The target was a response regulator from Stappiaceae, possibly a single domain of the full protein.

Target sequence: MIKTIVMVEDDEDDCRIFHNLLVPHGDMIFNVYTCPMLRSCFGIIFEKRPDLVILDLNLPDSRGADTLHRLKNKFPRQKVLVVTGNLDSNLAETLLQIGAVDALEKSTVTQGEFRTAIAQALEEKPSHWQADSRTGVA

Starting minibinder: SFGRELVDLEAEGARRGLENPEEFAREYVRKLREAGLTNEEILRTVERMLIRYGATPEQREEGRRIFERAMQ

Modelled complex:
Amino acid sequence: MIKTIVMVEDDEDDCRIFHNLLVPHGDMIFNVYTCPMLRSCFGIIFEKRPDLVILDLNLPDSRGADTLHRLKNKFPRQKVLVVTGNLDSNLAETLLQIGAVDALEKSTVTQGEFRTAIAQALEEKPSHWQADSRTGVA
Amino acid sequence: SFGRELVDLEAEGARRGLENPEEFAREYVRKLREAGLTNEEILRTVERMLIRYGATPEQREEGRRIFERAMQ
């Protein structure tokens, strides 16, 4: 099965690291697009209609939880996995309440944690969960 | 698949977790161990799950203790 992922990240080394963690496993093959800025990702998301966006919150044109707010305002149904630096528990709570499918700290996330989050994010959620925040945040 | 099984297990736990949280914790830990996660990775995963389901800080601390027991 082919899954399309858009990775929004301006650091080339981080892009390489997380792209390498998306190694195909099982029946899943990833088609990955990258972009370094929030505004440029809107066009790519619209065109590619990815199954998942992997989002760094700190980009040249946006920072913090507002980065996720702006993306979810534009694409309310888009699944977003946040992978970002300096993630404390308060920020993690905020991101999950906004509707991120998960939020991971760049400097400590392991291969197992990353792949677990990806595997979960790409599955259909129960209808109650899917109807909740995603349809309400336009 | 592992992703599907985990999503289904979390959905079942959201409906029935208050009835038998120790049993849910044992099943959740078992699934993550089968996937190769360490105890520390499991605890971090559990914390994120509890946040996703709206747990208060107190509920997360209690949940952590329940999951730690399930790892023994």

All structures here were predicted, and each outcome came from comparing modelled interfaces, with nothing measured.

The first mutant, L18F, ranked better than the starting design. Position 18 lay in a binder loop, and neither the leucine nor the phenylalanine kept up any contact with the target. The only new contact was elsewhere, where binder R44 now packed against target E113, already its salt-bridge partner. The larger ring may have steadied the binder's own fold, but the contacts did not really explain the gain. This mutant became the working design.

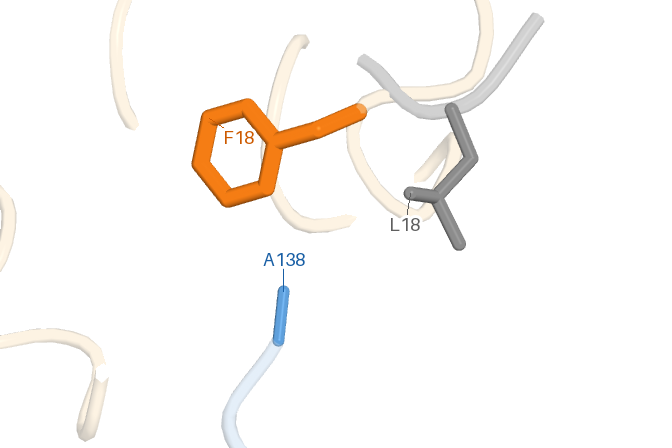
L18F near target A138, with the old side chain in gray, the new one in orange and target residues in blue. In every panel, a dashed line is a polar contact in that particular model; only those that persist from model to model count as bonds in the text.

R48K ranked far worse and was dropped. From the binder's third helix, R48 had formed salt bridges with target D102 and E113 while resting against target L104. Lysine lay against D102 and L104 but bridged to neither acid, and binder R52 lost its own salt bridge to D102. A new contact between binder A11 and target W129 did not compensate. Since the charge was unchanged, the likely difference was geometry: arginine reaches farther, and its broad guanidinium group can donate hydrogen bonds in more directions than a lysine amine.

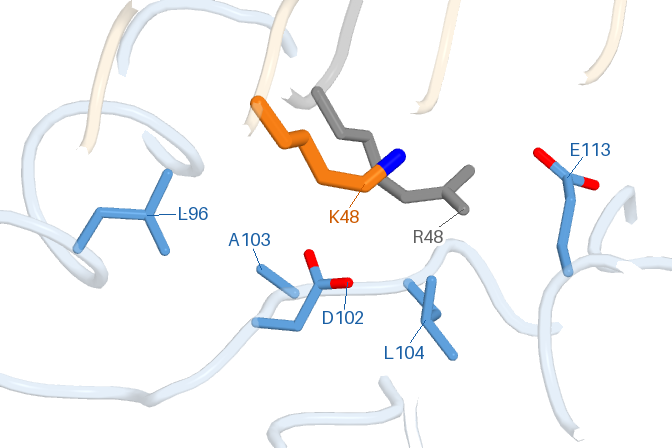
R48K among target L96, D102, L104 and E113.

With G3E/E41K, the design ranked far worse, and no reliable binding mode was predicted. Binder E41, in the third helix, had hydrogen-bonded to target T110 and packed against both T110 and E113. Lysine might look attractive beside an acidic target residue, but it cannot accept a hydrogen bond as a carboxylate does. In the first helix, G3 had only grazed target A119, Q120 and E123, and a glutamate there would add bulk and negative charge near E123. Either swap could have been responsible, and neither was kept.

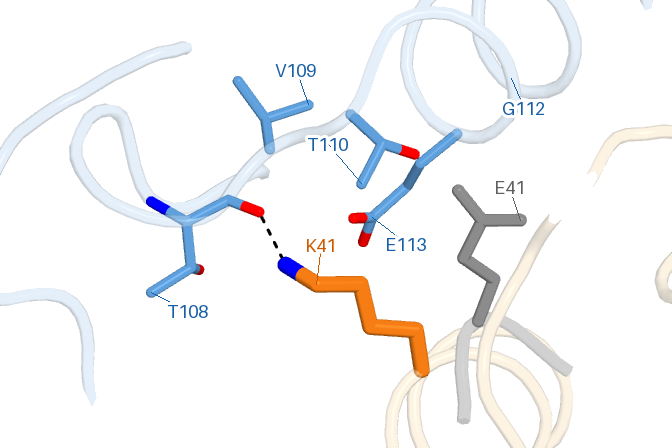
E41K beside target T108, V109, T110, G112 and E113.

E10Y ranked worse than the working design. The glutamate, on the binder's first helix, had made a hydrogen bond to target Q120, whereas the tyrosine merely brushed target V137. Earlier residues in the chain loosened too: binder S1 lost a hydrogen bond to target E123, R4 lost one to the backbone of target E124, and V7 came away from target K125. This suggested that the ring had both removed a useful polar contact and disturbed the seating of the helix. E10 stayed.

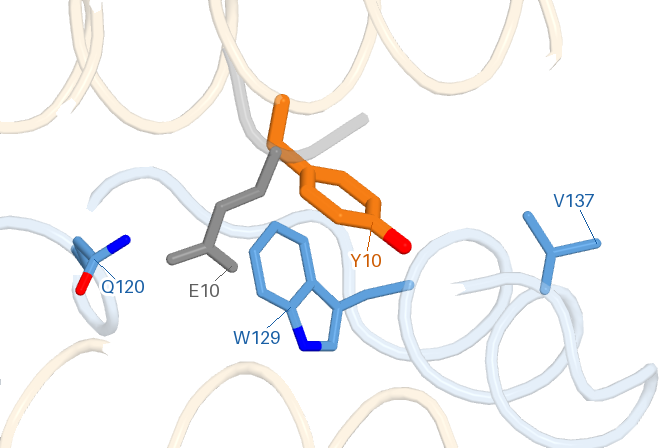
E10Y with target Q120, W129 and V137.

The ranking was essentially unchanged by A11I/R44N. In the binder's first helix, isoleucine kept the alanine's contact with target P126 and extended it to W129. In the third, asparagine replaced the arginine's packing and salt bridge at target E113 with a hydrogen bond, and binder R48 also lost its bridge to E113. Better hydrophobic contact may have offset weaker charge pairing, or neither change may have mattered much. The working design retained A11 and R44.

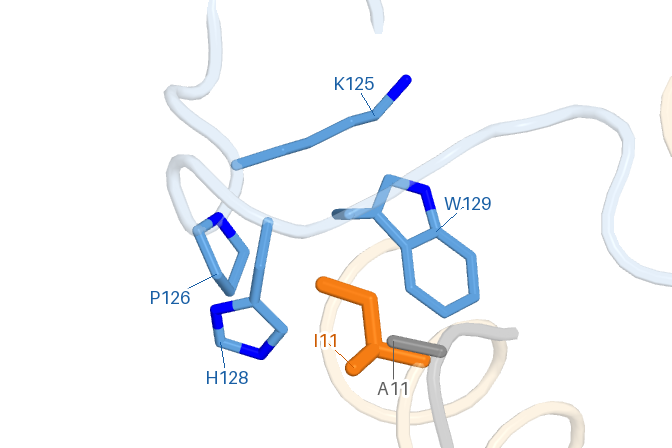
A11I next to target K125, P126, H128 and W129.

R4L/G54A ranked far worse, with no trustworthy placement on the target. R4 had tied down the start of the binder's first helix by packing against target E123, forming a salt bridge with it and hydrogen-bonding to the backbone of E124. Leucine could supply neither polar interaction, which made it the obvious suspect. However, G54 sat in a binder loop away from the contacts, and loop glycines often adopt backbone angles that alanine tolerates poorly. The two effects could not be separated, and the mutant was discarded.

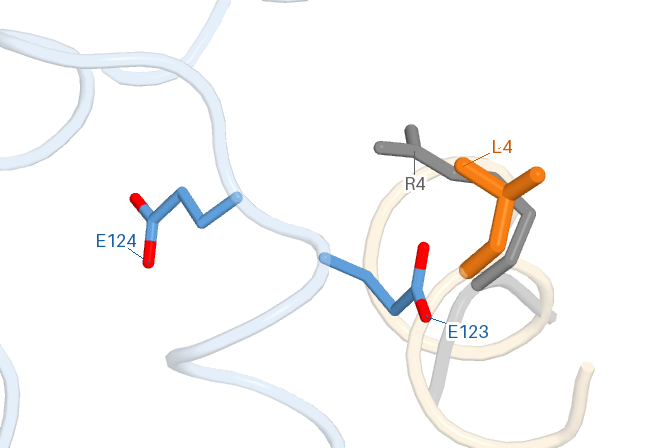
R4L beside target E123 and E124.

On its own, V7Y ranked far worse. The valine, in the binder's first helix, had nestled against target Q120, E123 and K125, and tyrosine held on to K125 alone. Binder R4 again lost its hydrogen bond to the target E124 backbone, and A11 lost contact with target P126. The site appeared to suit a compact side chain, with the aromatic ring too large to let the helix lie as before. The valine was retained.

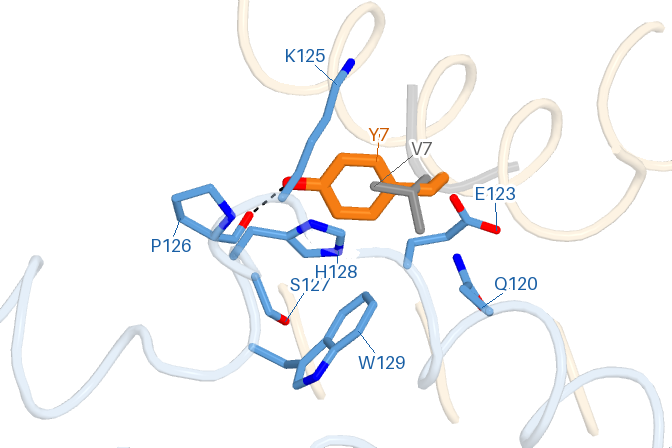
V7Y and the target stretch that includes Q120, E123, K125, P126 and W129.

The A14V/L37I mutant ranked worse. Binder A14, in the first helix, had no lasting target contact, and valine only skimmed target W129. In the loop before the binder's third helix, isoleucine packed on target G112 as leucine had. Some contacts were even added: binder F2 reached target A119, the backbone of binder A35 hydrogen-bonded to target R115, and binder E41 bonded to the backbone of target G112. The contacts therefore did not account for the decline, although valine's poorer fit in helices may have contributed. Both swaps were left behind.

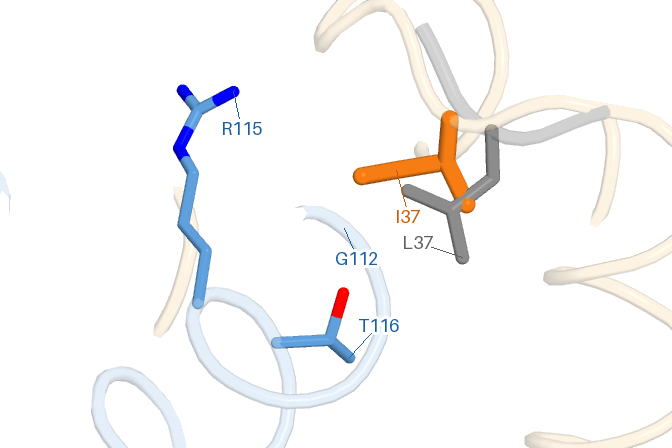
L37I with target G112, R115 and T116.

L6Q/L37S ranked far worse and gave no dependable model of the complex. Binder L6 had packed against target Q120 from the first helix, and L37 had covered target G112 from its loop. A glycine leaves a bare patch of backbone that a leucine can lie across but a short serine cannot easily reach. Making both leucines polar probably cost hydrophobic packing at the interface, and perhaps within the binder, though the share of each swap was unknown. The working design kept both leucines.

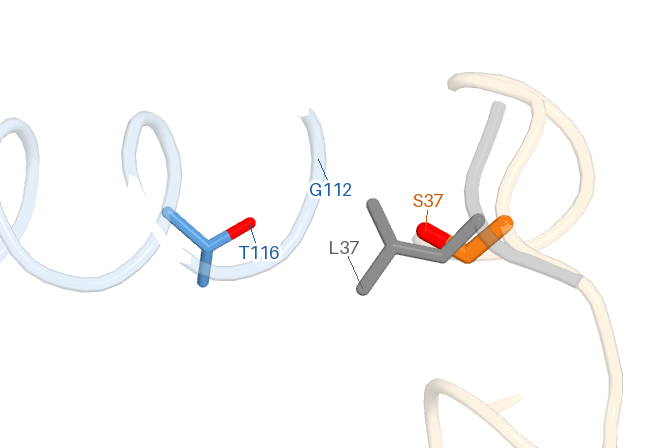
L37S, laid onto the earlier design's pose, near target G112 and T116.

A35E/I51L ranked better. In the binder's second helix, A35 had made no persistent contact, while the longer glutamate reached target H25 and formed a hydrogen bond. In the third helix, I51 had packed on target E93 and L96, and the leucine in this model packed only on E93. The new hydrogen bond was the more visible gain, but leucine is also the better helix former, so neither swap could take sole credit. Both joined L18F in the working design.

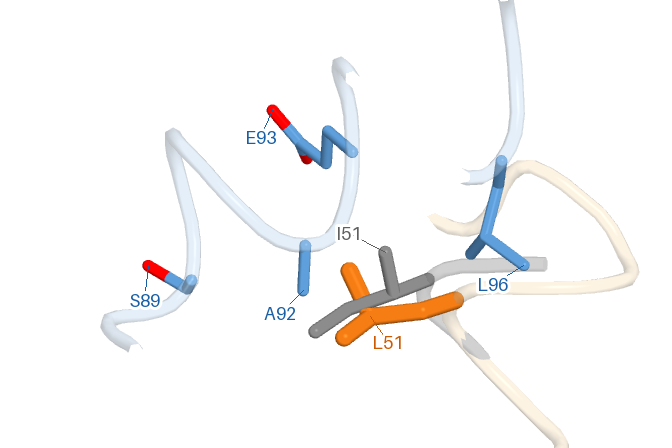
I51L facing target S89, A92, E93 and L96.

E47D/E61A made no appreciable difference to the ranking. These positions, in the binder's third and fourth helices, had no regular contact with the target before or after. Shortening one acid and removing the other seemed to matter little to the interface, and the swaps were not carried forward.

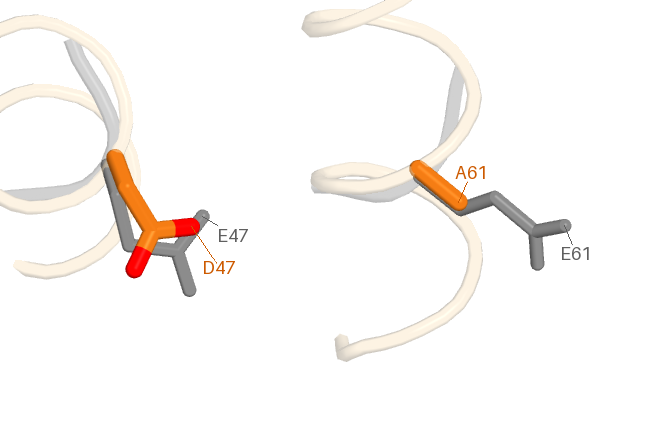
E47D and E61A, with no target residue close enough to be drawn.

T38S/N39D ranked about level with the working design. Binder T38 lay in the loop leading into the third helix and N39 at the start of that helix, and neither the old nor the new residues engaged the target. Serine and aspartate are both comfortable at the beginning of a helix, so the local structure probably changed little. The working design stayed as it was.

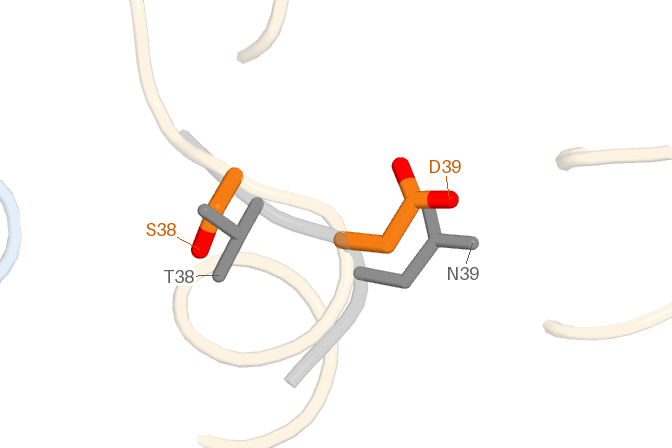
T38S and N39D, with no target residue near enough to appear.

F2Y/E41I ranked far worse, and the prediction could not settle on a binding mode. Binder F2, in the first helix, had packed against target T116, and tyrosine added a hydroxyl that might have been awkward to bury. Isoleucine at binder position 41 offered hydrophobic surface but no way to keep the hydrogen bond to target T110. Like lysine earlier, it removed the carboxylate, though again alongside another swap. The mutant was set aside.

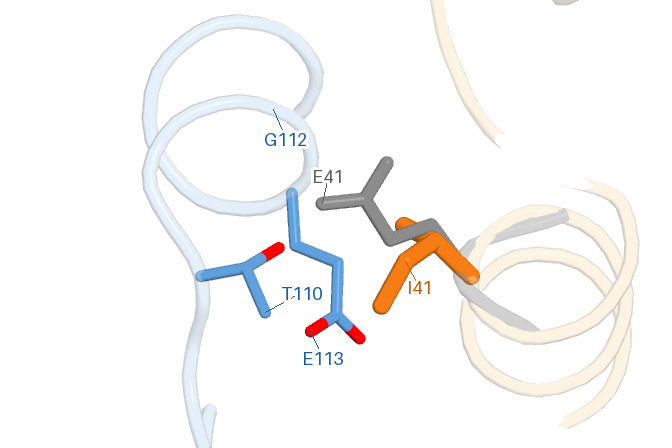
E41I, laid onto the earlier design's pose, beside target T110, G112 and E113.

F2W/E41K also ranked far worse, without a convincing complex, and was not kept. Tryptophan put a bulkier ring where binder F2 had met target T116, and lysine took away the binder's hydrogen-bond acceptor for target T110. Both positions had changed in the preceding mutant as well, so this result could not distinguish crowding at position 2 from the loss of E41.

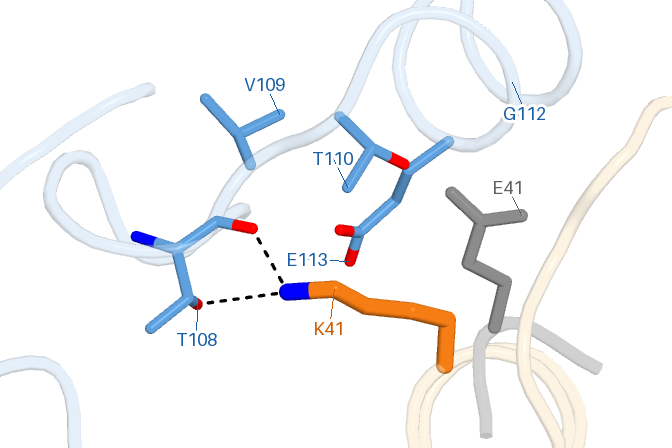
E41K with target T108, V109, T110, G112 and E113.

For L32A/E41K, the ranking was far worse and the binder's position uncertain. L32, in the binder's second helix, had made only glancing contact with target T116, so alanine gave up little at the interface, although it may have left a gap inside the binder. The accumulating results pointed more toward the loss of E41 and its contacts with target T110 and E113. Neither swap was adopted.

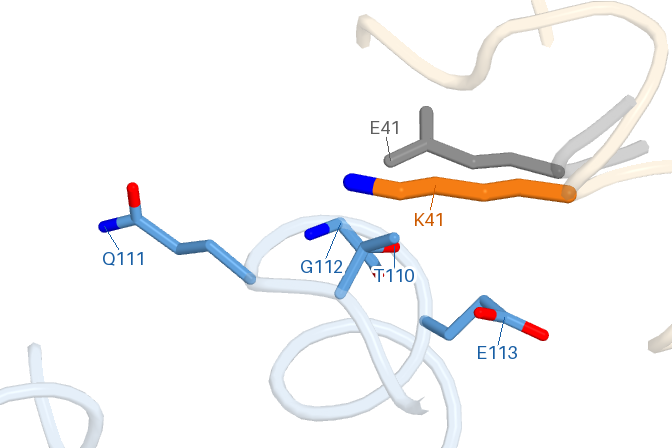
E41K, laid onto the earlier design's pose, near target T110, Q111, G112 and E113.

L37I/E41K ranked far worse, again with no credible docking, and was discarded. This pairing was more informative, because binder I37 had already been modelled against target G112 in a mutant that retained E41. Every mutant lacking E41 had lost its defined binding mode, whatever the accompanying swap. Although E41 was never changed alone, the simplest inference was that its fit against target T110 outweighed any repulsion from nearby target E113.

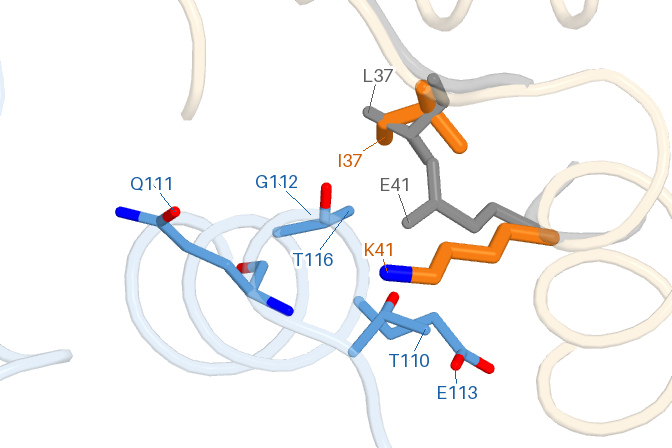
E41K and L37I, laid onto the earlier design's pose, with target T110, G112, E113 and T116.

T45I/V46A ranked better. Both swaps lay in the binder's third helix, where T45 had been only loosely in touch with target E113 and T116. Isoleucine packed against both, plausibly because exchanging a hydroxyl for an ethyl group filled the space beside their carbon atoms. Position 46 made no sustained target contact as valine or alanine, though alanine may have favored the helix. Binder R48 lost its salt bridge to target D102 but kept the one to E113, while R52 still paired with D102. The two swaps entered the working design together.

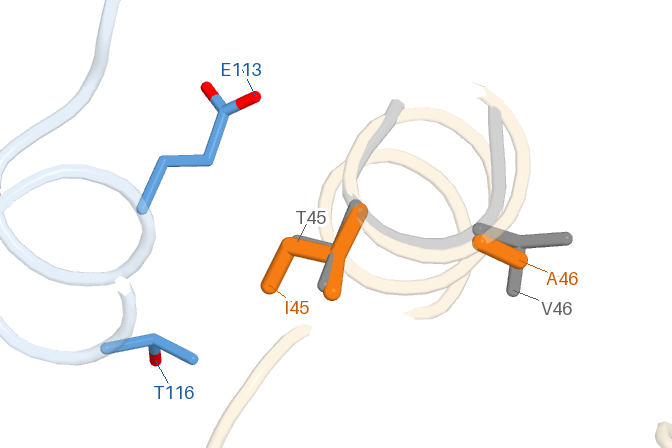
T45I and V46A near target E113 and T116.

L37N/L51I ranked worse. Asparagine gave up the binder loop's packing on target G112 and only hovered near G112, E113 and T116. Binder L51, which by now packed on target A92, E93 and L96, reverted to an isoleucine that held only L96, and binder E41 stopped packing on target E113. Binder E35 gained a salt bridge to target R115, R48 regained its bridge to target D102, and F2 reached target A119. These additions apparently did not make up for the lost packing, and both leucines were kept.

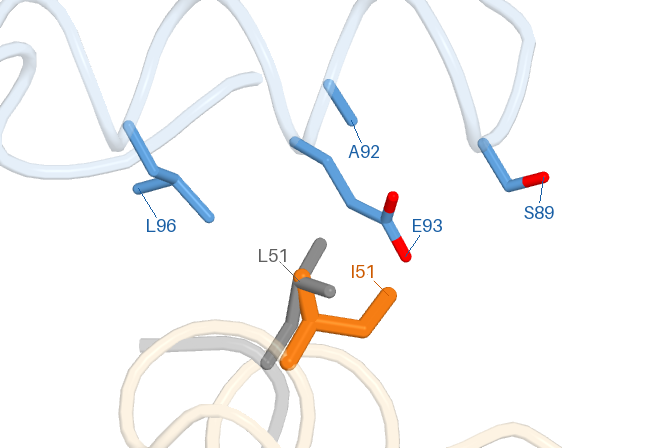
L51I with target S89, A92, E93 and L96.

The best design overall was therefore L18F/A35E/T45I/V46A/I51L, which ranked far better than the start and had a confidently predicted interface.

Final minibinder: SFGRELVDLEAEGARRGFENPEEFAREYVRKLREEGLTNEEILRIAERMLLRYGATPEQREEGRRIFERAMQ

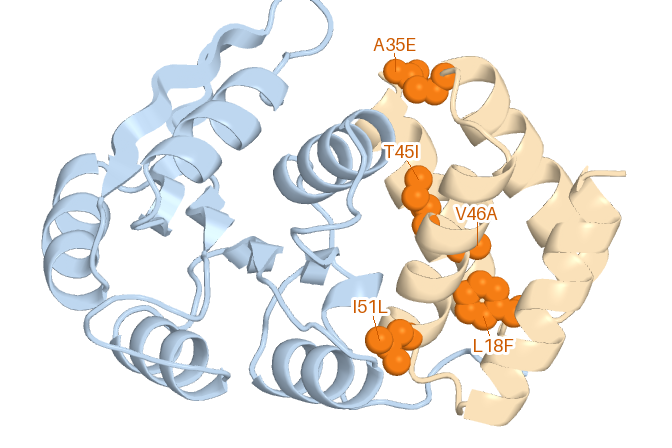
The final complex, with the target in pale blue, the binder in pale orange and the side chains that differ from the start as orange spheres.

For this target, the predictions favored a third helix that combined charge pairing with aliphatic packing. Binder R48 and R52 paired with target E113 and D102 while lying against L104 and L96, and lysine was a poor substitute at 48. R44 also paired with E113 but seemed more negotiable. Glutamate at 41, bonded to target T110, appeared especially important. The best design placed isoleucine at 45 against target E113 and T116, and leucine at 51 against target A92, E93 and L96, with binder Y53 resting on target H128.

Along the first helix, the models favored a compact valine at 7 and a glutamate at 10 to bond with target Q120. Less certainly, because they were changed only in pairs, they supported F2 on target T116, R4 at target E123 and E124, L6 on target Q120, L37 over target G112 and E35 reaching target H25. Phenylalanine at 18 helped without a lasting target contact, while the swaps tried at 38, 39, 47 and 61 had little effect. The changes to avoid, as far as the predictions went, were tyrosine at 7 or 10, lysine at 48, and probably polar replacements for the leucines at 6 and 37 or any loss of the carboxylate at 41.